# Ranking antibody variants against a Thermoprotei transcription elongation factor

The target is a transcription elongation factor from Thermoprotei, possibly a single domain of it, and the binder is an antibody Fv.

Target: MGRRKKRRKIQKRVVRIPSVFQCPNCGSVSLSVEFSKADEPGYKTARISCGRCGLRAEYPSPVPDLYQAVDVYNKFIDLFEEGRIQVTFEKPSTGEGAAEEAGESGEGS

Starting design: VH: QVQLVQSGAEVKKPGASVKVSCKASGYNSYISKLNWVRQAPGQGLEWMGWIRTIRDRTDYAQKVQGRVTMTADTSTSTAYMDLRSLRSDDTAVYYCARPIYDKTRIVIAVWGQGTTVTVSS VL: DIVMTQTPLSLSVTPGQPASISCKSSQSLLDSNGNNYLYWYLQKPGQPPQLLIYEASNRFSGVPDRFSGSGSGTDFTLKISRVEAEDVGIYYCMQTYESPYTFGQGTKVEIK

Computed backbone of the complex, before any changes:
């Protein structure tokens, strides 16, 4: 009794909230939020970084453990655009705003 | 250094509209936030509003609320201020101004050259 | 709205002498982190405003050190230690503590 049973199992695609956001400084979708444990129980600290332009910031206060990266991002955008957060820049990983790299036209291969 | 270059002078009649452009160029020309400020002849500076492009937010001064629309095209690094139902007291020089990085702070330091709008009957 | 009040509205200064401009806000511009959201601008004749001081006391890069800002909360001062001919123009304070952003009336500085 040959029954050809090929059932295409549809893998449920997990729709994930993006963990990389548009940078308010350079406009590239390269901004990420990283969490670390805070000293106070039930809280964590957040650091913001852009992989394109090198923007770095520390979120000014610990946030509740339930905070997601998008919650920090939304508040960071307000702080950044209002000039209410200190930022620094590390060397960019790509060519925008960096010294001109010979031969790679700002998009280093 | 980013620079802001605005569109040329305009002469309008009462009831007309004007659309002023502000183009960013140079290093770090992305426009995430832009302020518009005007100055009537012989008068002080008056903030009109800002646009924030990341989440398409605007905030307008009450005096121009309902008559102004601020937009931006980030692909061309150009912002626009459209003021409708012009009155003679809208005669002013219109400036765009944006934040830049200084030390560890983001500060409103770069201004366009200004656009004179004259509203006369 | 936060009202910004500048005094004096006009100053006539002998070259090389100091000048002082006061700016008072109708409410505190100080946040919980100790930052004051107060700018000082100079508008020279026929030019757009140029930034001198931000956060009440931080000199913008390239601004001569004869310009200094001080004060906190509601009372702020811009000082020019020795006024030069190129310092002529109208000086404005501006708050960005909250929308709408508001300016003082301006202080016209002239050489006598």
């Amino acid at each position: 009794m040959g029954r050809r049973k090929k059932r295409r199992k549809i893998q449920k695609r997990v729709v994930r909230i993006p963990s990389v956001f548009q940078c308010p400084n350079c406009g590239s979708v390269s901004l990420s939020v990283e969490f670390s444990k805070a000293d106070e129980p039930g809280y964590k600290t957040a650091r913001i970084s852009c992989g394109r332009c090198g923007l770095r910031a520390e979120y000014p206060s610990p946030v509740p453990d339930l905070y997601q990266a998008v919650d920090v991002y939304n508040k960071f955008i307000d702080l950044f655009e209002e000039g209410r957060i200190q930022v620094t820049f590390e060397k960019p990983s790509t060519g925008e705003g960096a010294a001109e790299e010979a031969g790679e036209s700002g998009e280093g291969s | 250094q980013v620079q802001l270059v605005q569109s040329g002078a305009e002469v309008k009649k009462p009831g007309a509209s004007v659309k002023v452009s502000c183009k960013a160029s140079g290093y770090n020309s992305y426009i995430s936030k832009l302020n518009w400020v005007r100055q009537a002849p012989g008068q002080g500076l008056e903030w009109m509003g800002w646009i924030r492009t990341i989440r398409d937010r605007t905030d307008y001064a009450q005096k121009v609320q309902g008559r102004v629309t601020m937009t931006a095209d980030t692909s061309t690094s150009t912002a626009y201020m459209d003021l409708r139902s012009l009155r003679s007291d809208d005669t002013a020089v219109y400036y765009c101004a944006r934040p830049i990085y200084d030390k560890t702070r983001i500060v409103i330091a770069v201004w366009g050259q200004g656009t004179t709008v004259t509203v006369s009957s | 709205d936060i009202v910004m009040t500048q005094t004096p509205l006009s100053l006539s200064v002998t070259p090389g002498q100091p000048a002082s401009i006061s700016c008072k806000s109708s409410q505190s511009l100080l946040d919980s982190n100790g930052n004051n959201y107060l700018y000082w601008y100079l508008q020279k004749p026929g030019q757009p405003p140029q930034l001198l001081i931000y956060e009440a006391s931080n000199r913008f890069s390239g601004v001569p050190d004869r310009f200094s800002g001080s004060g906190s909360g509601t009372d702020f001062t811009l000082k020019i230690s020795r006024v030069e001919a190129e310092d002529v123009g109208i000086y404005y304070c501006m708050q960005t503590y909250e929308s709408p952003y508001t300016f003082g009336q301006g202080t016209k500085v002239e050489i006598k």

The site spans a loop at Gln22–Gly27, a helical stretch at Tyr73–Glu82 and the following loop through Phe89. Binder residues carry a VH or VL label, and unlabelled residues belong to the target. Numbering is sequential along each chain. All structures and binding outcomes here are computed, not measured.

## Trial 1: VH N28G and VL Y97D

VH Asn28 hydrogen-bonds to Asn25, and the backbone of VL Tyr97 bonds to Arg84. The binding outlook for this pair of edits is likely positive, and the variant becomes the current lead.

Neither new residue makes a steady contact in this model, so the contacts leave the gain unexplained.

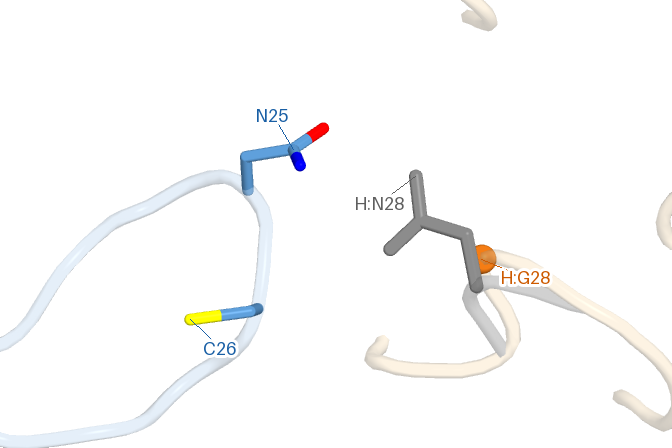
VH N28G beside Asn25 and Cys26, with the old residue gray, the new one orange and the target blue. Each close-up shows one of several predicted models, with close polar atoms joined by dashes; the text counts only contacts that most of the models share.

## Trial 2: VH R55K, Y101V and I106M

VH Arg55 touches Ile77 and pairs with Asp78. VH Tyr101 rests on Val87 and Phe89, and VH Ile106 on Phe80 and Val87. Predicted binding is improved, and all three edits carry forward.

VH Lys55 keeps both contacts and adds a hydrogen bond to the Asn74 backbone. VH Val101 reaches the same partners with less bulk, while VH Met106 retains only Phe80. A better fit may explain the gain, though no single edit can claim it.

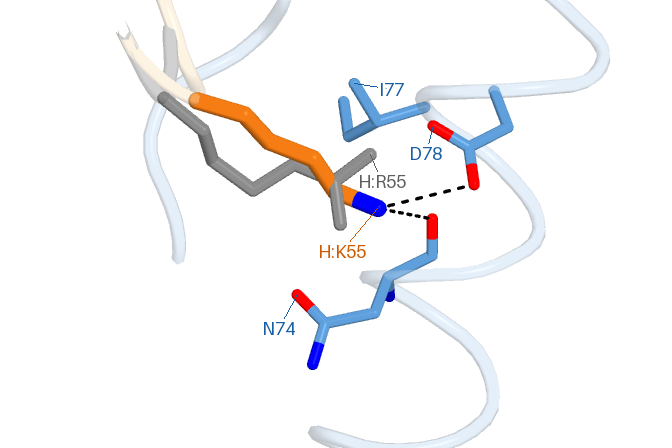
VH R55K with Asn74, Ile77 and Asp78.

## Trial 3: VH G28N and VL N35F

Neither VH Gly28 nor VL Asn35 has a steady partner. Introducing these edits leaves predicted affinity about the same, so the current lead stays.

VH Asn28 again hydrogen-bonds to Asn25, and VL Phe35 grazes Gln86. The restored bonds may do little more than replace bonds to water.

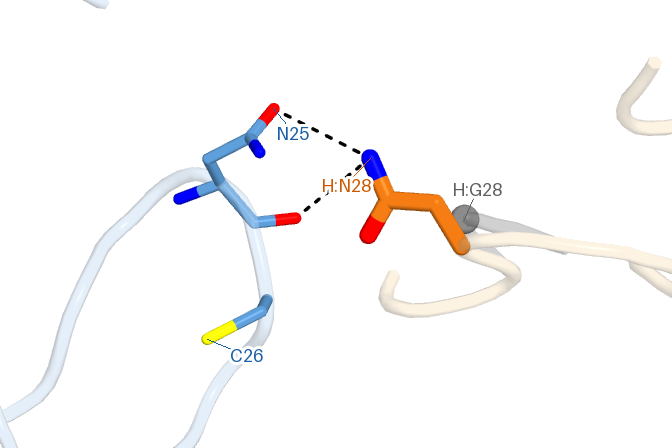
VH G28N near Asn25 and Cys26, with the old binder overlaid on the new pose.

## Trial 4: VH R52V, I54T and R105L

VH Arg52 touches Glu81 and forms a salt bridge with Glu82. VH Ile54 lies against Gln22 and Ile77, while VH Arg105 bonds to the Gly83 backbone and touches Gln86. Should these edits be adopted, the target is expected to be held far more weakly.

VH Val52 only brushes Glu81, VH Thr54 meets Pro24 instead, and VH Leu105 keeps just Gln86. Losing both a charge beside the acidic helix and hydrophobic cover on Ile77 plausibly contributes.

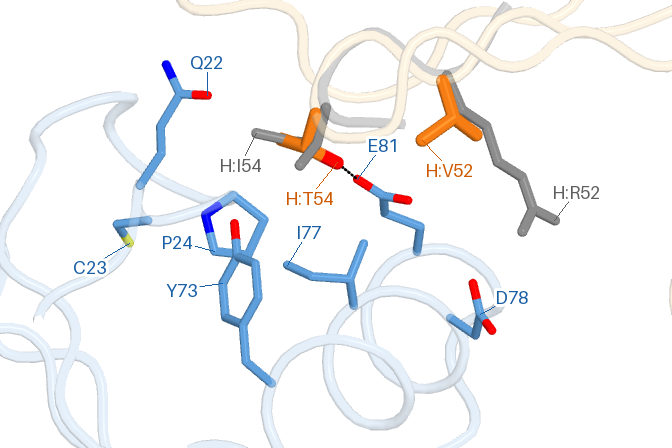
VH I54T and R52V among Gln22, Pro24, Ile77, Asp78 and Glu81.

## Trial 5: VH K55Y, VH M106Y and VL E55T

VH Lys55 contacts Asn74, Ile77 and Asp78, VH Met106 sits on Phe80, and VL Glu55 skims Gly83. These edits are expected to strengthen the complex, and they join the current lead.

VH Tyr55 hydrogen-bonds to Asn74 and covers Ile77. It gives up the Asp78 salt bridge, but VH Arg52 switches there from Glu82. VH Tyr106 spans Phe80 and Glu81, VH Ser32 gains a bond to Glu81, and VL Thr55 has no steady contact. Broader packing along the helix may be the benefit.

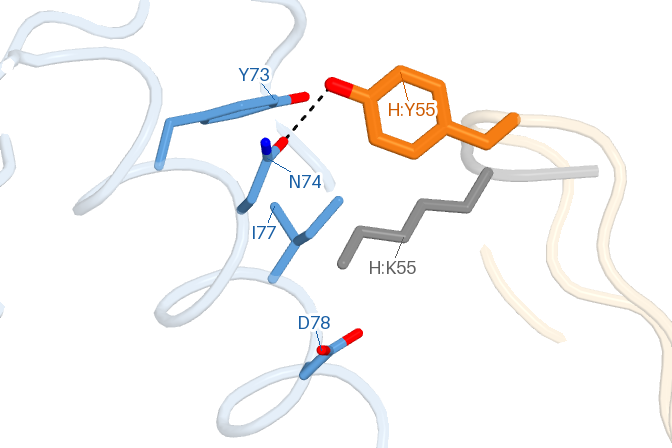
VH K55Y beside Tyr73, Asn74, Ile77 and Asp78.

## Trial 6: VH I54F, T104L and R105T

VH Ile54 nestles among Gln22, Pro24 and Ile77. VH Thr104 hydrogen-bonds to Gln86, and VH Arg105 to Gly83. Relative to the current lead, this variant is predicted to bind far worse.

Both hydrogen bonds disappear, although VH Leu104 preserves a backbone bond with Val87. VH Phe54 additionally reaches Tyr73, but neighbouring VH Tyr55 loses its packing, which suggests crowding.

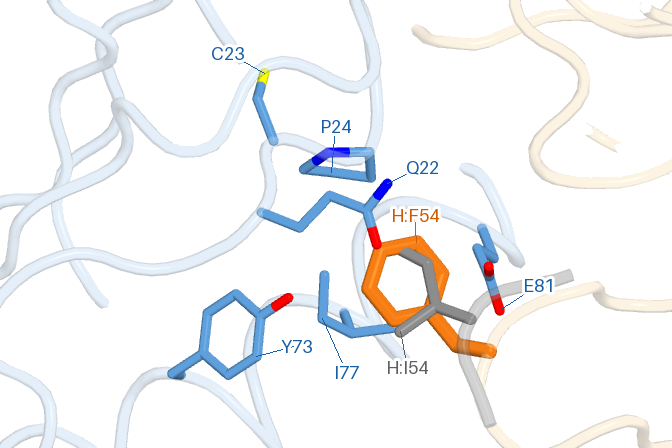
VH I54F among Gln22, Pro24, Tyr73 and Ile77.

## Trial 7: VH V101Y, VH Y106I and VL D97Y

In the current lead, VH Val101 touches Phe80, Val87 and Phe89, and VH Tyr106 covers Phe80 and Glu81. VL Asp97 now forms a salt bridge with Arg84. The predicted binding outlook is strongly negative.

VH Tyr101 misses Phe80, VH Ile106 misses Glu81, and VL Tyr97 keeps only a backbone bond to Arg84. Poorer packing and the lost charge pair could both matter.

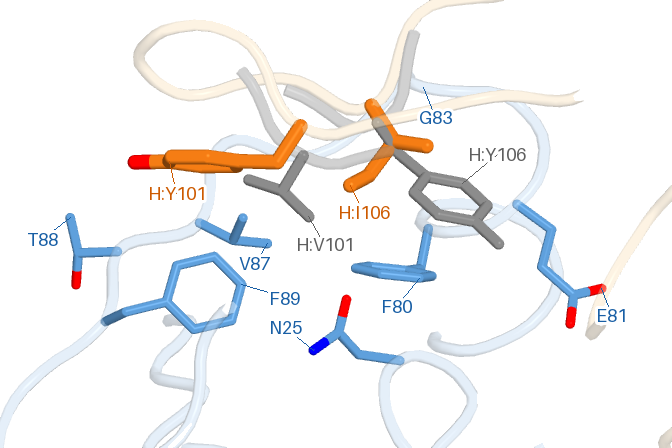
VH V101Y and Y106I with Phe80, Glu81, Val87 and Phe89.

## Trial 8: VH Y30N and Y55H

VH Tyr30 bonds to Gln22 and lies across Pro24, Cys26 and Gly27, while VH Tyr55 engages Asn74 and Ile77. Binding-wise, the modelled variant is essentially unchanged, and the current lead stands.

VH Asn30 bonds to the Pro24 backbone and still touches Cys26 and Gly27. VH His55 reproduces the tyrosine's contacts, so both replacements seem adequate stand-ins.

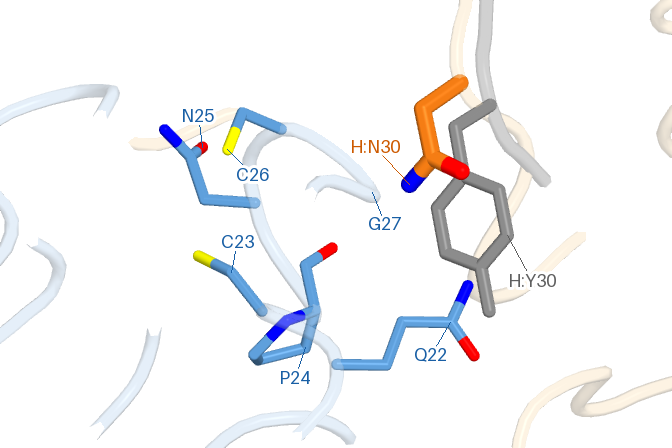
VH Y30N along the loop from Gln22 to Gly27.

## Trial 9: VH S32V, I54T and V101L

VH Ser32 hydrogen-bonds to the Pro24 backbone and Glu81. VH Ile54 contacts Gln22, Pro24 and Ile77, and VH Val101 meets Phe80, Val87 and Phe89. Introducing these edits sharply decreases predicted affinity.

The pose shifts: VH Val32 loses both bonds, VH Thr54 has no steady partner, and VH Leu101 misses Phe80. Removing a bonding hydroxyl while putting another in a largely hydrophobic spot probably suits neither position.

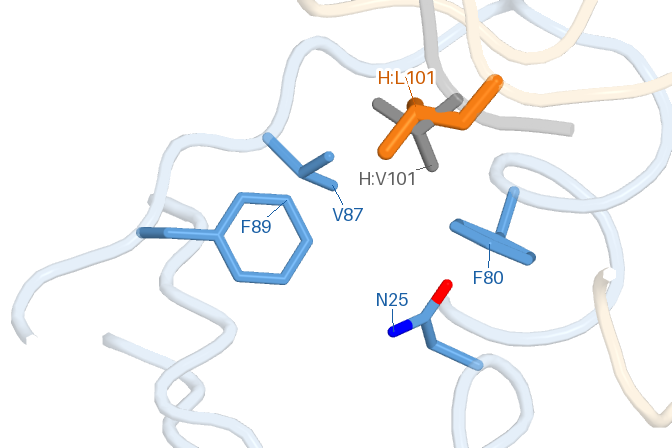
VH V101L with Asn25, Phe80, Val87 and Phe89.

## Trial 10: VH Y55R, V101L and Y106F

VH Tyr55 engages Asn74 and Ile77, while VH Val101 and VH Tyr106 share Phe80. With these edits adopted, the predicted hold on the target is far weaker.

VH Arg55 trades the tyrosine's contacts for a salt bridge with Asp78. VH Leu101 again misses Phe80, and VH Phe106 loses Glu81. The added charge pairing apparently cannot offset the lost packing.

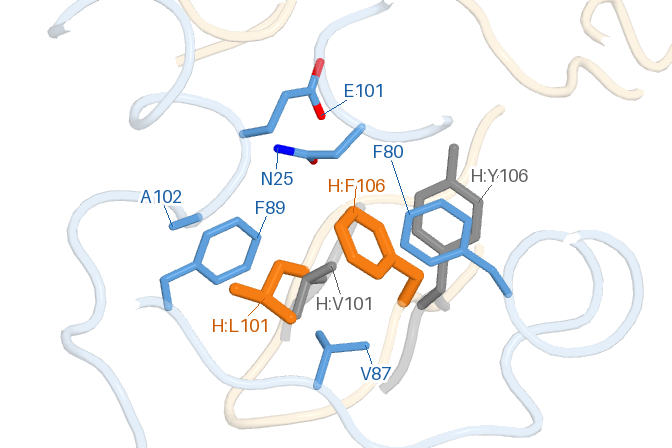
VH V101L and Y106F near Phe80, Val87 and Phe89, with the old binder overlaid on the new pose.

## Trial 11: VH Y30N, V101K and T104F

VH Tyr30 covers the Pro24 loop, VH Val101 the hydrophobic patch around Phe80, and VH Thr104 bonds to Gln86 and Val87. These edits are expected to weaken the complex greatly.

No reliable pose emerges, so the new contacts are unknown. Since VH Y30N is tolerated in trial 8, suspicion falls on the charge of VH Lys101 or the bulk of VH Phe104.

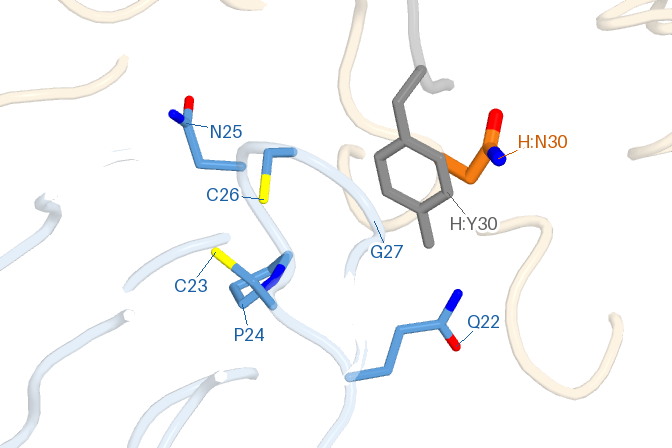
VH Y30N beside Gln22–Gly27, with the variant overlaid on the earlier design's pose.

## Trial 12: VH K33S, Y55R and Y106I

VH Lys33 bonds to the Glu81 backbone, VH Tyr55 meets Asn74 and Ile77, and VH Tyr106 meets Phe80 and Glu81. Relative to the current lead, the variant is predicted to bind about the same and is not carried forward.

In a shifted pose, VH Ser33 grazes Glu81, VH Arg55 contacts Ile77 and Asp78, and VH Ile106 reaches Phe80, Gly83 and Val87. This tolerance hints that replacing VH Val101 matters in trials 7 and 10.

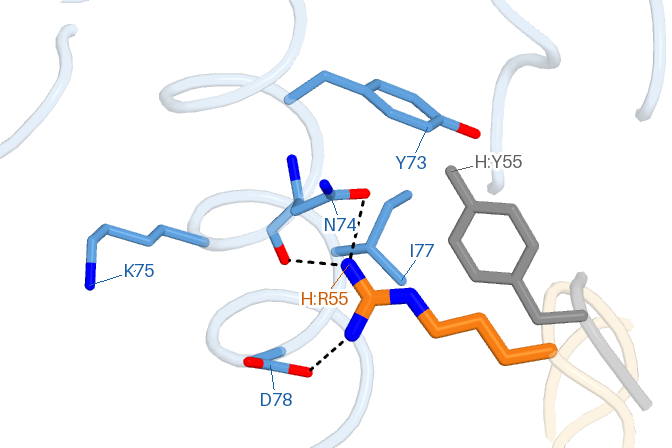
VH Y55R beside Tyr73, Asn74, Ile77 and Asp78.

## Trial 13: VH Y30I, V101W and Y106H

VH Tyr30 lies along the Pro24 loop, and VH Val101 and VH Tyr106 both touch Phe80. The computed binding outlook is very poor.

The pose is too uncertain to assign contacts. Tryptophan may be too large for the space valine fills, though the other edits could contribute.

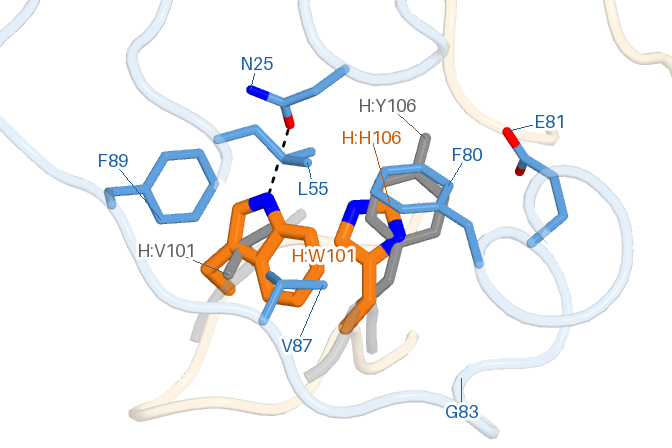
VH V101W and Y106H with Phe80, Glu81, Val87 and Phe89.

## Trial 14: VH S32N and Y106M

VH Ser32 links Pro24 and Glu81, and VH Tyr106 spans Phe80 and Glu81. Predicted binding is impaired in this variant.

VH Asn32 keeps both hydrogen bonds, but the pose shifts, VH Lys33 loses its bond to Glu81, and VH Met106 touches only Phe80. The larger asparagine or the missing ring may be responsible.

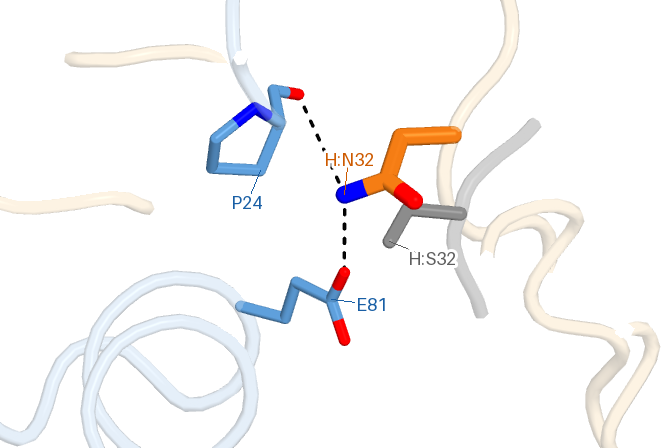
VH S32N with Pro24 and Glu81.

## What this target wants

The best design comes from trial 5 and is predicted to bind far better than the start, with a confidently modelled interface. It carries VH N28G, R55Y, Y101V and I106Y, plus VL E55T and Y97D.

Final design: VH: QVQLVQSGAEVKKPGASVKVSCKASGYGSYISKLNWVRQAPGQGLEWMGWIRTIYDRTDYAQKVQGRVTMTADTSTSTAYMDLRSLRSDDTAVYYCARPIVDKTRYVIAVWGQGTTVTVSS VL: DIVMTQTPLSLSVTPGQPASISCKSSQSLLDSNGNNYLYWYLQKPGQPPQLLIYTASNRFSGVPDRFSGSGSGTDFTLKISRVEAEDVGIYYCMQTDESPYTFGQGTKVEIK

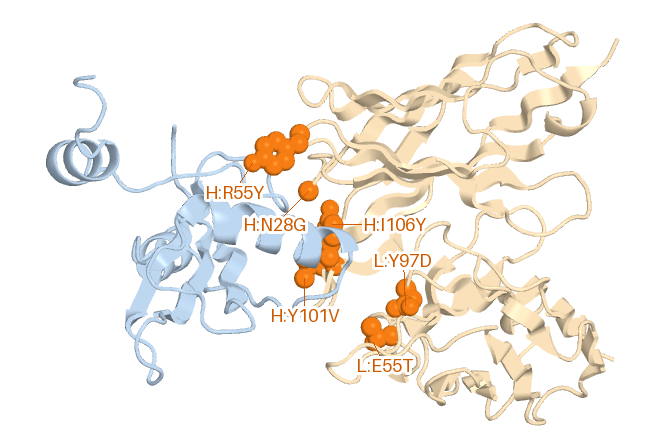
The final complex, with the target pale blue, the binder pale orange and side chains that differ from the start as orange spheres.

The predictions favor compact hydrophobic side chains at two spots: VH Val101 against Phe80, Val87 and Phe89, and VH Ile54 between Pro24 and Ile77. Every variant replacing either fares far worse, although always alongside other edits.

Around them, the models favor complementary charges, with VH Arg52 and VH Arg57 facing Asp78 and VL Asp97 facing Arg84. Small, polar VH Ser32 links the Pro24 loop to the helix, while VH Thr104 and VH Arg105 hydrogen-bond to the loop beyond it. Tyrosine suits VH positions 30, 55 and 106, though each tolerates some alternatives.

The predictions argue against combinations that put bulk or charge at VH 101, make VH 54 polar or aromatic, or strip away the surrounding salt bridges and hydrogen bonds.